# Designing a minibinder against SarZ

The target is the HTH-type transcriptional regulator SarZ from Methanosarcina siciliae.

Target sequence: MPDIVEDEILRRVWKLGNALVKYRNESLKDQDLTSVQAEVISFILKNEDKAEINLLDVQKHLALTHPTVIGIAKRLEEKSFIKREQSKTDARYTSLKLTKKGLEFRNVLSKKAAENEEILLQGMKDDERKEFNRLLGIALKNMTEKRE

Starting minibinder: SSFASIDELVEEMKDFVRDEFSDFLDEEDIDDLEDLLEELQESNSPDGIFSLQILVQDIGADSPSSSSSSVSSLFNQLEEMIERLNDEFDESS

A model of the two together, with the target as the first chain:
């Protein structure tokens, strides 16, 4: 019995998560975006039919703290992907709007996402991909639901 | 061994950020990193570690100097310090 035994599955999940972020950052370099910045743009795009998207909405969606989301939004605004405005419904909140540059990124994000998913799944047969997705869904539910 | 190690590591990380990154990062980025580190220290809780890791990765990938091997090494060192901090929280529980 080894003195230190790490659960190989948990360690692989952590390493895969880190590798995916780093891989996505590299794949987005020519688009002047990071992985988490692309997640913010994608969230706003998916909710563009809503009256307002606030910094708080992004915090909840990404499960990130306020300083982190402020930093990400600042860099997106500096690069002209978004504008920050005072919320029309509650002056305590900051509203986020995509610029024309941000809106035009929609097709690039879809294409990059499809490419990255294929790289992740390379070497898996179709039935293995379906089973992998199902098993990931079970694991994700277990780790995101608190008292089940 | 671990509580004094958390406080010492947080202070070491704050010093590292100020000493090594001031030429690459603006004051707002440094302030954001320090705020997260202070929140971890004040809460005595690992809850903010994921947010800290995400911010460091975002800044590192977005930096104009990020293609330099020396700058990349500094971000790798900071990520290693985050892993040490997470380990110290685990050992203290």
């Amino acid at each position: 019995m080894p003195d230190i035994v790490e659960d190989e599955i948990l360690r692989r999940v952590w390493k895969l998560g880190n590798a995916l972020v780093k891989y996505r950052n590299e794949s987005l370099k020519d688009q002047d975006l990071t992985s988490v910045q692309a997640e913010v743009i994608s969230f706003i795009l998916k909710n563009e039919d809503k009256a307002e998207i606030n910094l708080l909405d992004v915090q909840k969606h990404l499960a990130l703290t306020h300083p982190t989301v402020i930093g990400i939004a600042k860099r997106l605004e500096e690069k002209s992907f978004i504008k920050r405005e005072q919320s029309k419904t509650d002056a305590r909140y900051t509203s986020l709007k995509l610029t024309k540059k941000g809106l035009e990124f929609r097709n690039v994000l879809s294409k990059k996402a499809a490419e990255n998913e294929e790289i992740l799944l390379q070497g898996m047969k179709d039935d293995e991909r379906k089973e992998f997705n199902r098993l990931l869904g079970i694991a994700l539910k277990n780790m995101t639901e608190k008292r089940e | 061994s671990s509580f004094a190690s958390i406080d010492e590591l947080v202070e070491e990380m704050k010093d590292f950020v100020r000493d090594e990154f001031s030429d690459f990062l603006d004051e707002e980025d440094i302030d954001d990193l320090e705020d997260l580190l202070e929140e971890l220290q004040e809460s005595n809780s690992p809850d903010g570690i994921f947010s800290l890791q995400i911010l460091v990765q975002d800044i590192g990938a977005d930096s104009p100097s990020s293609s330099s091997s020396s700058v990349s090494s500094l971000f790798n060192q900071l990520e290693e310090m985050i892993e040490r901090l997470n380990d110290e929280f685990d050992e203290s529980s």

All structures and binding outcomes here are computed predictions, not measurements.

## Trial 1: E28R+F50M+Q53I+D62N

Variant E28R+F50M+Q53I+D62N has lower predicted affinity than the starting design and is dropped. In the starting binder, Glu28 rests against the target's Lys74, Phe50 against its Leu64, and Gln53 has no steady partner. Binder Asp62 hydrogen-bonds to target Gln37 and forms a salt bridge with target Lys79. The variant cannot be placed reliably on the target. Removing acids beside lysines may hurt, but the swaps cannot be judged separately.

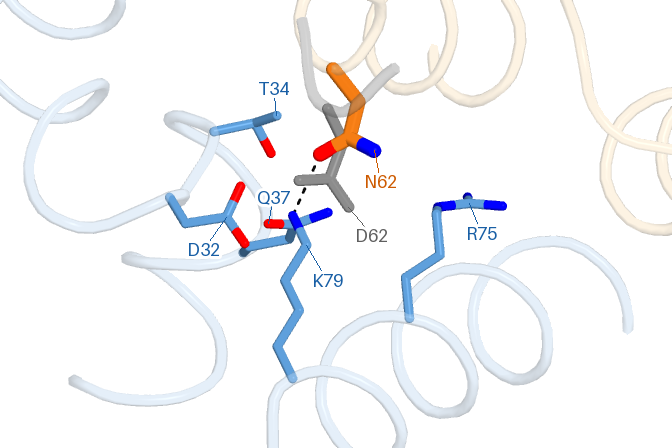
D62N, with the old side chain gray, the new one orange, and target Asp32, Thr34, Gln37, Arg75 and Lys79 blue. These views use one predicted model apiece and draw its polar contacts as dashes; the description keeps to bonds found in a majority of the models.

## Trial 2: S51Y

In terms of predicted binding, S51Y is a large step backward, so the starting design stays. Ser51, in the binder's third helix, nestles against the target's Thr65 and hydrogen-bonds to its backbone, while its own backbone bonds to target Thr68. With tyrosine, no convincing complex emerges. This lone swap suggests that a bulky ring cannot fit where serine approaches the target so closely.

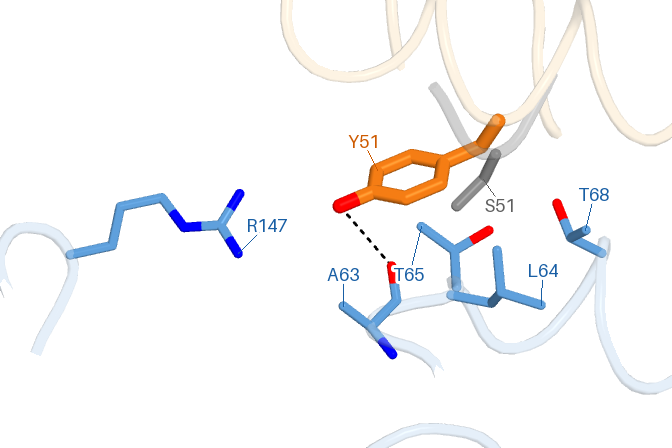
S51Y beside target Ala63, Leu64, Thr65 and Thr68.

## Trial 3: D32I+S51F+L55Y

Think of D32I+S51F+L55Y as a predicted downgrade to binding, and it is discarded. The binder's Asp32 only grazes target Pro67 and Gly71, whereas Ser51 and Leu55 both meet target Thr68. The variant's placement is uncertain. Rings at 51 and 55, a helical turn apart, may crowd this patch, which agrees with S51Y without isolating a cause.

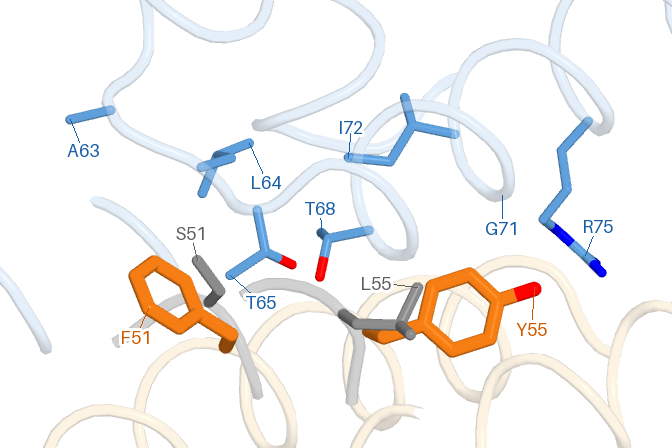
S51F and L55Y near target Leu64, Thr65, Thr68 and Ile72.

## Trial 4: D26A

Variant D26A has predicted affinity similar to the starting design's and is not kept. Asp26, in a binder loop, forms a salt bridge with target Lys74 but also lies near the like-charged target Glu78. Alanine makes no steady contact. Binder Asp29 also loses its bridge to that lysine, and binder Leu55 its packing on target Thr68. Relief from repulsion may offset the lost attraction.

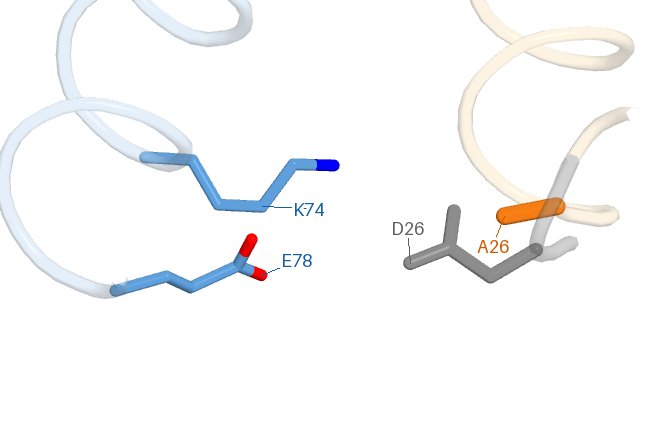
D26A with target Lys74 and Glu78.

## Trial 5: L55R+D58P

In terms of predicted binding, L55R+D58P falls far behind the starting design and is rejected. Binder Leu55 packs against target Thr68. Binder Asp58 hydrogen-bonds to the target's Thr34 and Gln37 and pairs with its Arg75. The variant has no dependable binding position. Proline removes that polar network and can kink the third helix, while arginine brings positive charge toward an already basic region. Either could contribute.

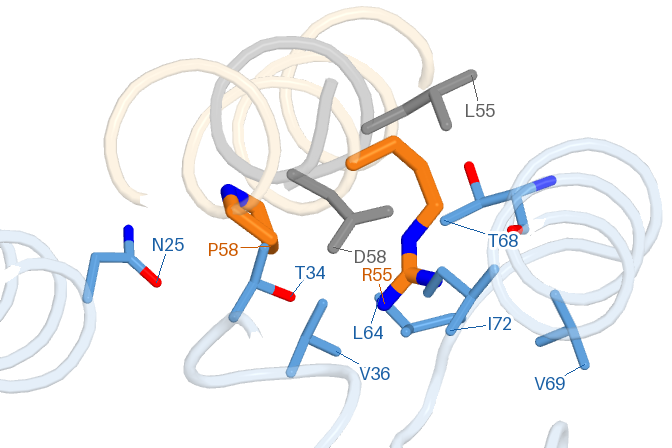
D58P and L55R, with the variant laid onto the earlier design's pose, near target Thr34, Val36, Leu64 and Thr68.

## Trial 6: E39R+L55V

Think of E39R+L55V as a large predicted downgrade, leaving the starting design in place. Glu39, in the binder's second helix, only brushes target Pro67, while binder Leu55 lies against target Thr68. The modelled complex becomes unreliable. Valine is shorter than leucine and less suited to helices, so it may pack poorly, though the charge reversal at 39 could also matter.

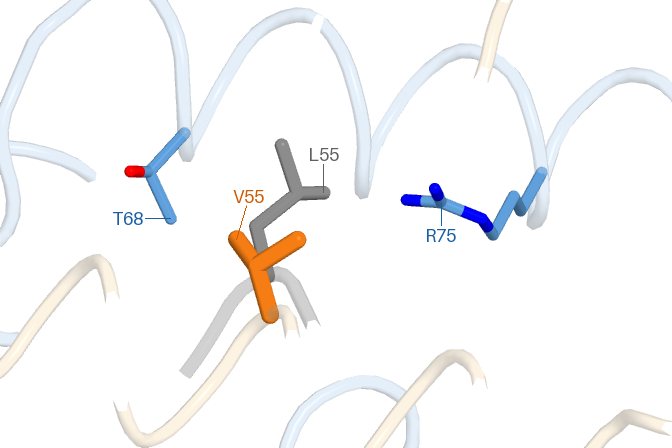
L55V with target Thr68 and Arg75.

## Trial 7: E39P+F50Y+S66R

Variant E39P+F50Y+S66R has higher predicted affinity than the starting design and becomes the best design so far. Binder Tyr50 packs on target Leu64 just as phenylalanine did, keeping a ring against a nonpolar side chain. Binder Pro39 gives up a faint contact with target Pro67, and loop position 66 has no steady partner before or after. These contacts do not explain the gain.

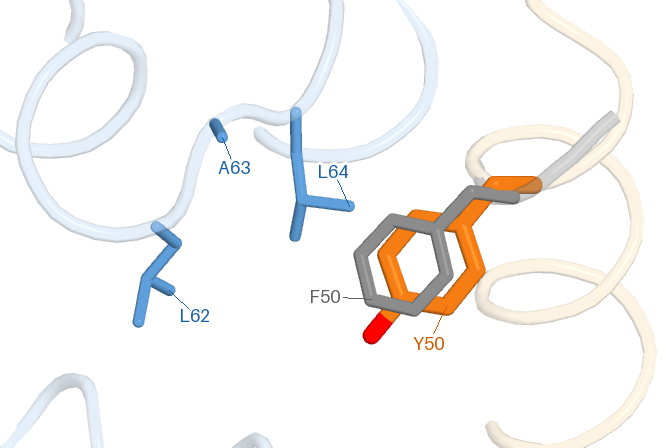
F50Y beside target Leu62, Ala63 and Leu64.

## Trial 8: L36F+A61F+D62N

In terms of predicted binding, L36F+A61F+D62N is a large step backward from the best design so far and is set aside. Binder Leu36 sits on target Pro67, binder Ala61 skims target Thr34, and binder Asp62 pairs with target Lys79. No trustworthy arrangement is found for the variant. The rings may be too large, and asparagine cannot keep the salt bridge. D62N appears in trial 1 too, but likewise in company.

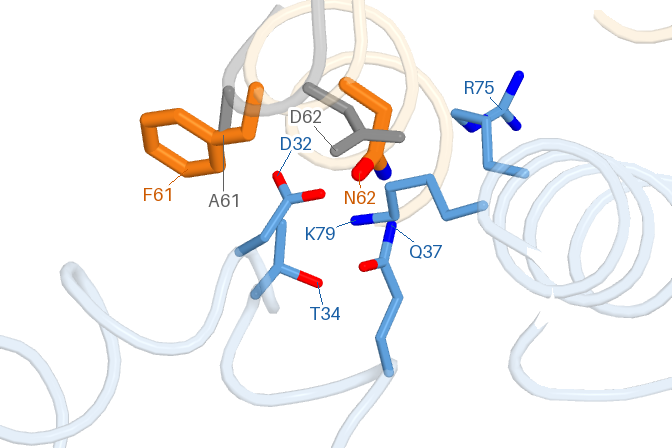
D62N and A61F, with the variant laid onto the earlier design's pose, near target Asp32, Thr34, Gln37, Arg75 and Lys79.

## Trial 9: D47Q+Q53N

Think of D47Q+Q53N as a predicted upgrade over the best design so far, with both swaps carried forward. Neither position in the binder's third helix previously had a steady partner. Now Gln47, longer than aspartate and uncharged, reaches the target's loop at Ala63 and Thr65. Binder Asn53 packs on target Trp14 and hydrogen-bonds to target Asn18.

Elsewhere, binder Gln57 bonds to target Asn18, binder Asp62 packs on target Thr34, and binder Asp87 forms a salt bridge with target Arg11. The broader interface probably explains the gain, though neither swap can claim it alone.

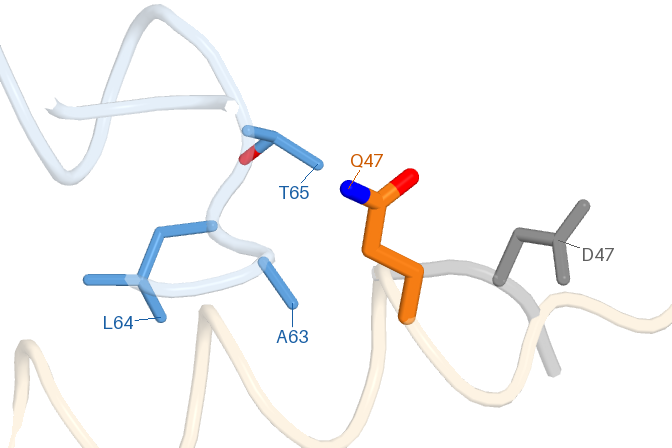
D47Q, with the old binder laid onto the new pose, beside target Ala63, Leu64 and Thr65.

## Trial 10: D58A+G60A

Variant D58A+G60A has far lower predicted affinity than the best design so far and is dropped. Binder Gly60 has no steady contact, whereas binder Asp58 links the target's Thr34, Gln37 and Arg75. The variant finds no reliable position. Alanine suits helices but offers neither charge nor side-chain hydrogen bonds, so losing that network is the likelier cause, although an effect at 60 remains possible.

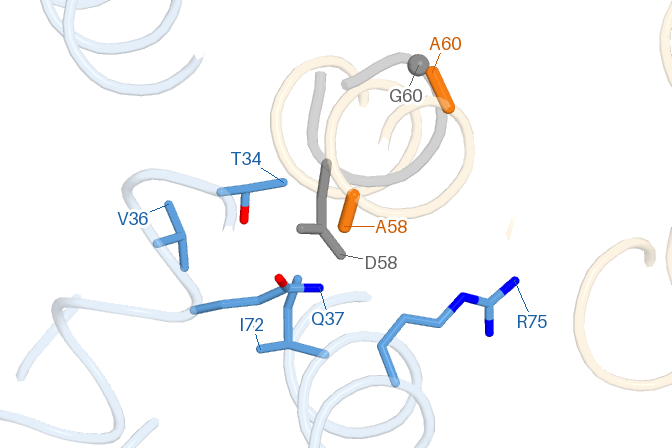
D58A and G60A near target Thr34, Val36, Gln37 and Arg75.

## Trial 11: Y50H+I59L+S67D+E83D

In terms of predicted binding, Y50H+I59L+S67D+E83D improves on the best design so far and replaces it. Binder His50 keeps a ring on target Leu64, and binder Leu59 packs against target Arg75, which isoleucine only brushed. In the binder's loop, Asp67 forms a salt bridge with target Lys29, where serine had no steady partner. In its fourth helix, Asp83 hydrogen-bonds to target Trp14, which the longer glutamate only grazed.

Binder Asp58 also gains packing on target Thr34, and binder Arg66 on target Lys29. Closer packing and new polar pairings may share the credit.

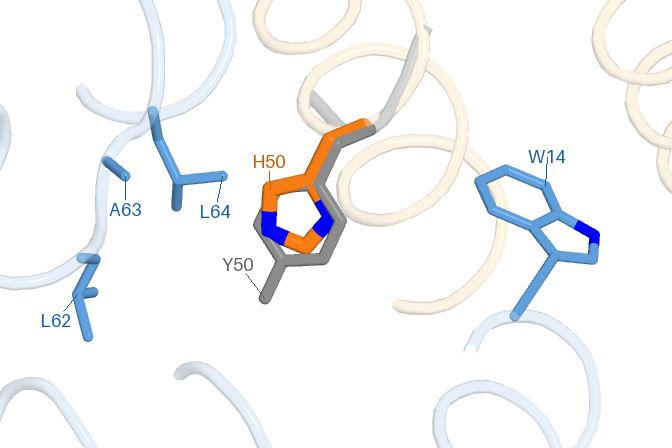
Y50H with target Trp14, Leu62, Ala63 and Leu64.

## Trial 12: N86M

Think of N86M as neutral for predicted binding, so the best design so far keeps Asn86. Asparagine and methionine both pack on target Trp14 from the binder's fourth helix, while in the variant binder Gln47 loses touch with target Ala63. A more hydrophobic side chain seems to add little at this spot.

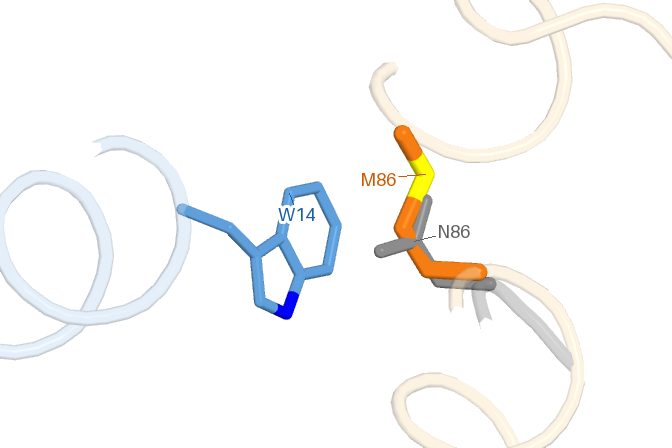
N86M beside target Trp14.

## Trial 13: S51N+N76Q

Variant S51N+N76Q has lower predicted affinity than the best design so far and is not retained. Like serine, binder Asn51 hydrogen-bonds to the target's Thr65 and Thr68, and it adds a bond to the backbone of target Ala63 and packing on target Leu64. Binder Gln76 loses asparagine's glancing contact with target Lys22.

The binder's second helix, however, gives up contacts: Glu28 its packing on target Lys74, Asp29 its bridge to that lysine, and Leu36 its packing on target Pro67. The larger residue at 51 may shift the binder, gaining locally at a cost elsewhere, though the swaps are not separated.

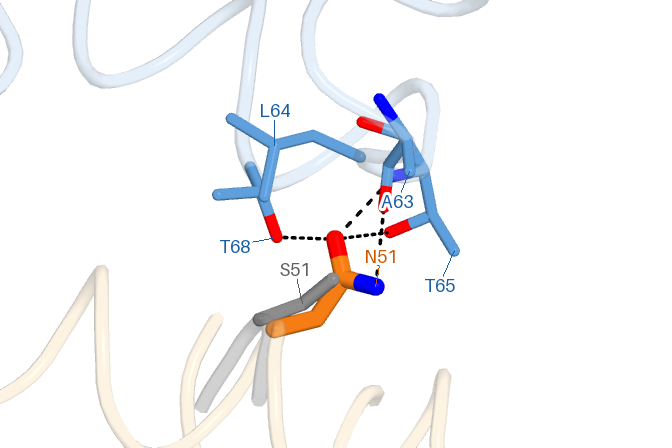
S51N with target Ala63, Leu64, Thr65 and Thr68.

## Trial 14: D62Y+E79R+D83E

In terms of predicted binding, D62Y+E79R+D83E is a major setback from the best design so far and is discarded. The binder's Asp62 and Glu79 form salt bridges with the target's Lys79 and Lys22, respectively, and binder Asp83 bonds to target Trp14. The variant cannot be positioned with confidence. Replacing one acid with a ring and another with a base plausibly spoils the charge match, while glutamate at 83 may undo the hydrogen bond.

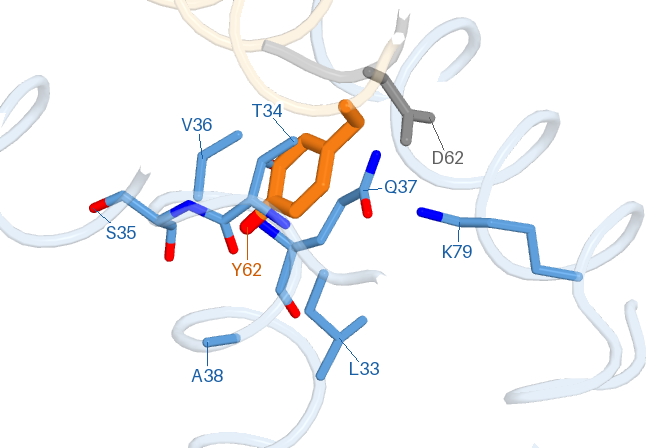
D62Y, with the variant laid onto the earlier design's pose, near target Thr34, Val36, Gln37 and Lys79.

## Trial 15: E28Y+D32S+D58K

Think of E28Y+D32S+D58K as a steep predicted downgrade from the best design so far, and it goes no further. Binder Glu28 pairs with target Lys74 and binder Asp58 with target Arg75, while binder Asp32 lightly touches target Pro67 and Gly71. No credible complex results. Stripping these acids and adding a lysine probably turns attraction to this basic target helix into repulsion.

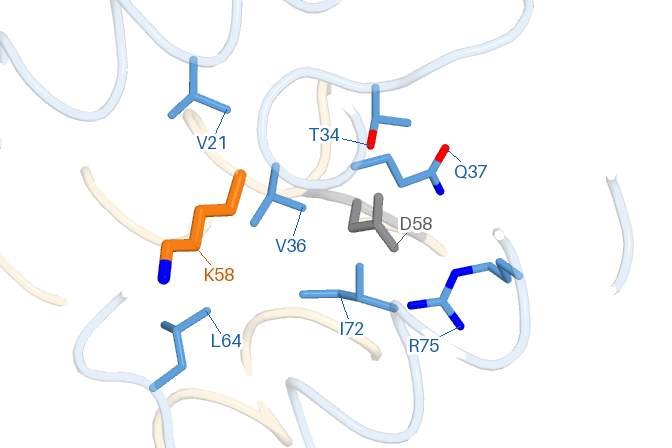
D58K, with the variant laid onto the earlier design's pose, near target Thr34, Val36, Gln37 and Arg75.

## Trial 16: Q47F+D58N

Variant Q47F+D58N has much lower predicted affinity than the best design so far and is rejected. Binder Gln47 lies on target Ala63 and Thr65, and binder Asp58 engages target Thr34, Gln37 and Arg75. The variant's position is unresolved. Asparagine keeps aspartate's size and can hydrogen-bond, which suggests that the charge itself matters at 58. The bulky ring at 47 could also be responsible.

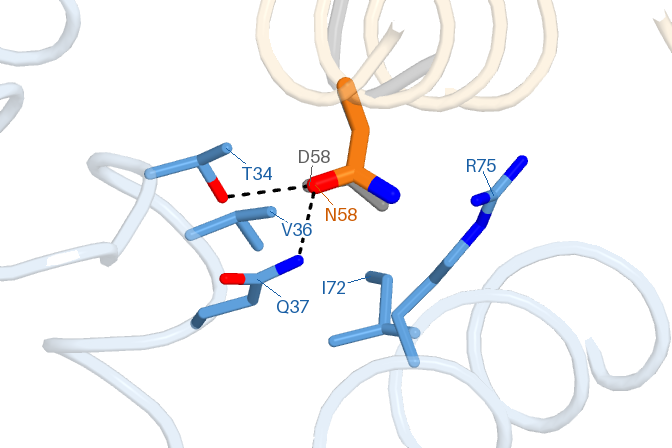
D58N with target Thr34, Val36, Gln37 and Arg75.

## Trial 17: Q57L

In terms of predicted binding, Q57L is an improvement over the best design so far and is kept. Gln57, in the binder's third helix, hydrogen-bonds to target Asn18 and packs on target Val21. Leucine gives up the bond but packs on both Val21 and Lys22 of the target, while binder Asp58 loses its packing on target Gln37. Nonpolar contact with the valine and the lysine's hydrocarbon stem seems to outweigh these losses.

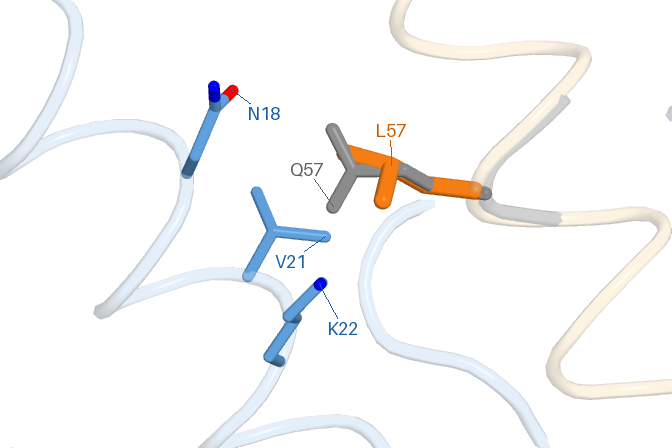
Q57L beside target Asn18, Val21 and Lys22.

## The final design

The best design overall combines the swaps of trials 7, 9, 11 and 17. It is predicted to bind far better than the start, with a confidently modelled interface.

Final sequence: SSFASIDELVEEMKDFVRDEFSDFLDEEDIDDLEDLLEPLQESNSPQGIHSLNILVLDLGADSPSRDSSSVSSLFNQLEEMIDRLNDEFDESS

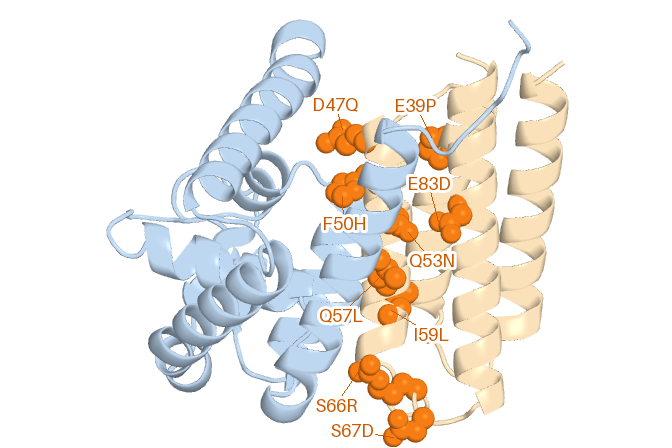
The final complex, with the target pale blue, the binder pale orange, and side chains that differ from the start as orange spheres.

## What this target wants from a binder

The predictions favor an interface centered on the binder's third helix. Position 51 suits a small serine against target Thr65. Acids at 58 and 62 reach the target's Thr34, Gln37, Arg75 and Lys79. Every variant replacing either acid is predicted to bind worse, although each carries other swaps too.

Nonpolar contacts surround these polar ones: binder Ile54 on target Val36, Leu64 and Thr68, and binder leucines at 55, 57 and 59 on target Thr68, Val21 and Arg75, respectively. Leu57 is the only gain traced to a single swap. Position 50 accepts several kinds of ring.

At the edges, the favored designs place binder Gln47 against the target's loop and binder Asn53 and Asp83 against target Trp14. Binder acids at 28, 29, 67, 79 and 87 meet the target's basic side chains, while the acid at 26 appears dispensable.

The predictions argue against a bulky ring at binder position 51 and, less directly, against replacing Leu55 or neutralizing or reversing the central acids. They also caution against gaining local contacts at the expense of the rest of the interface.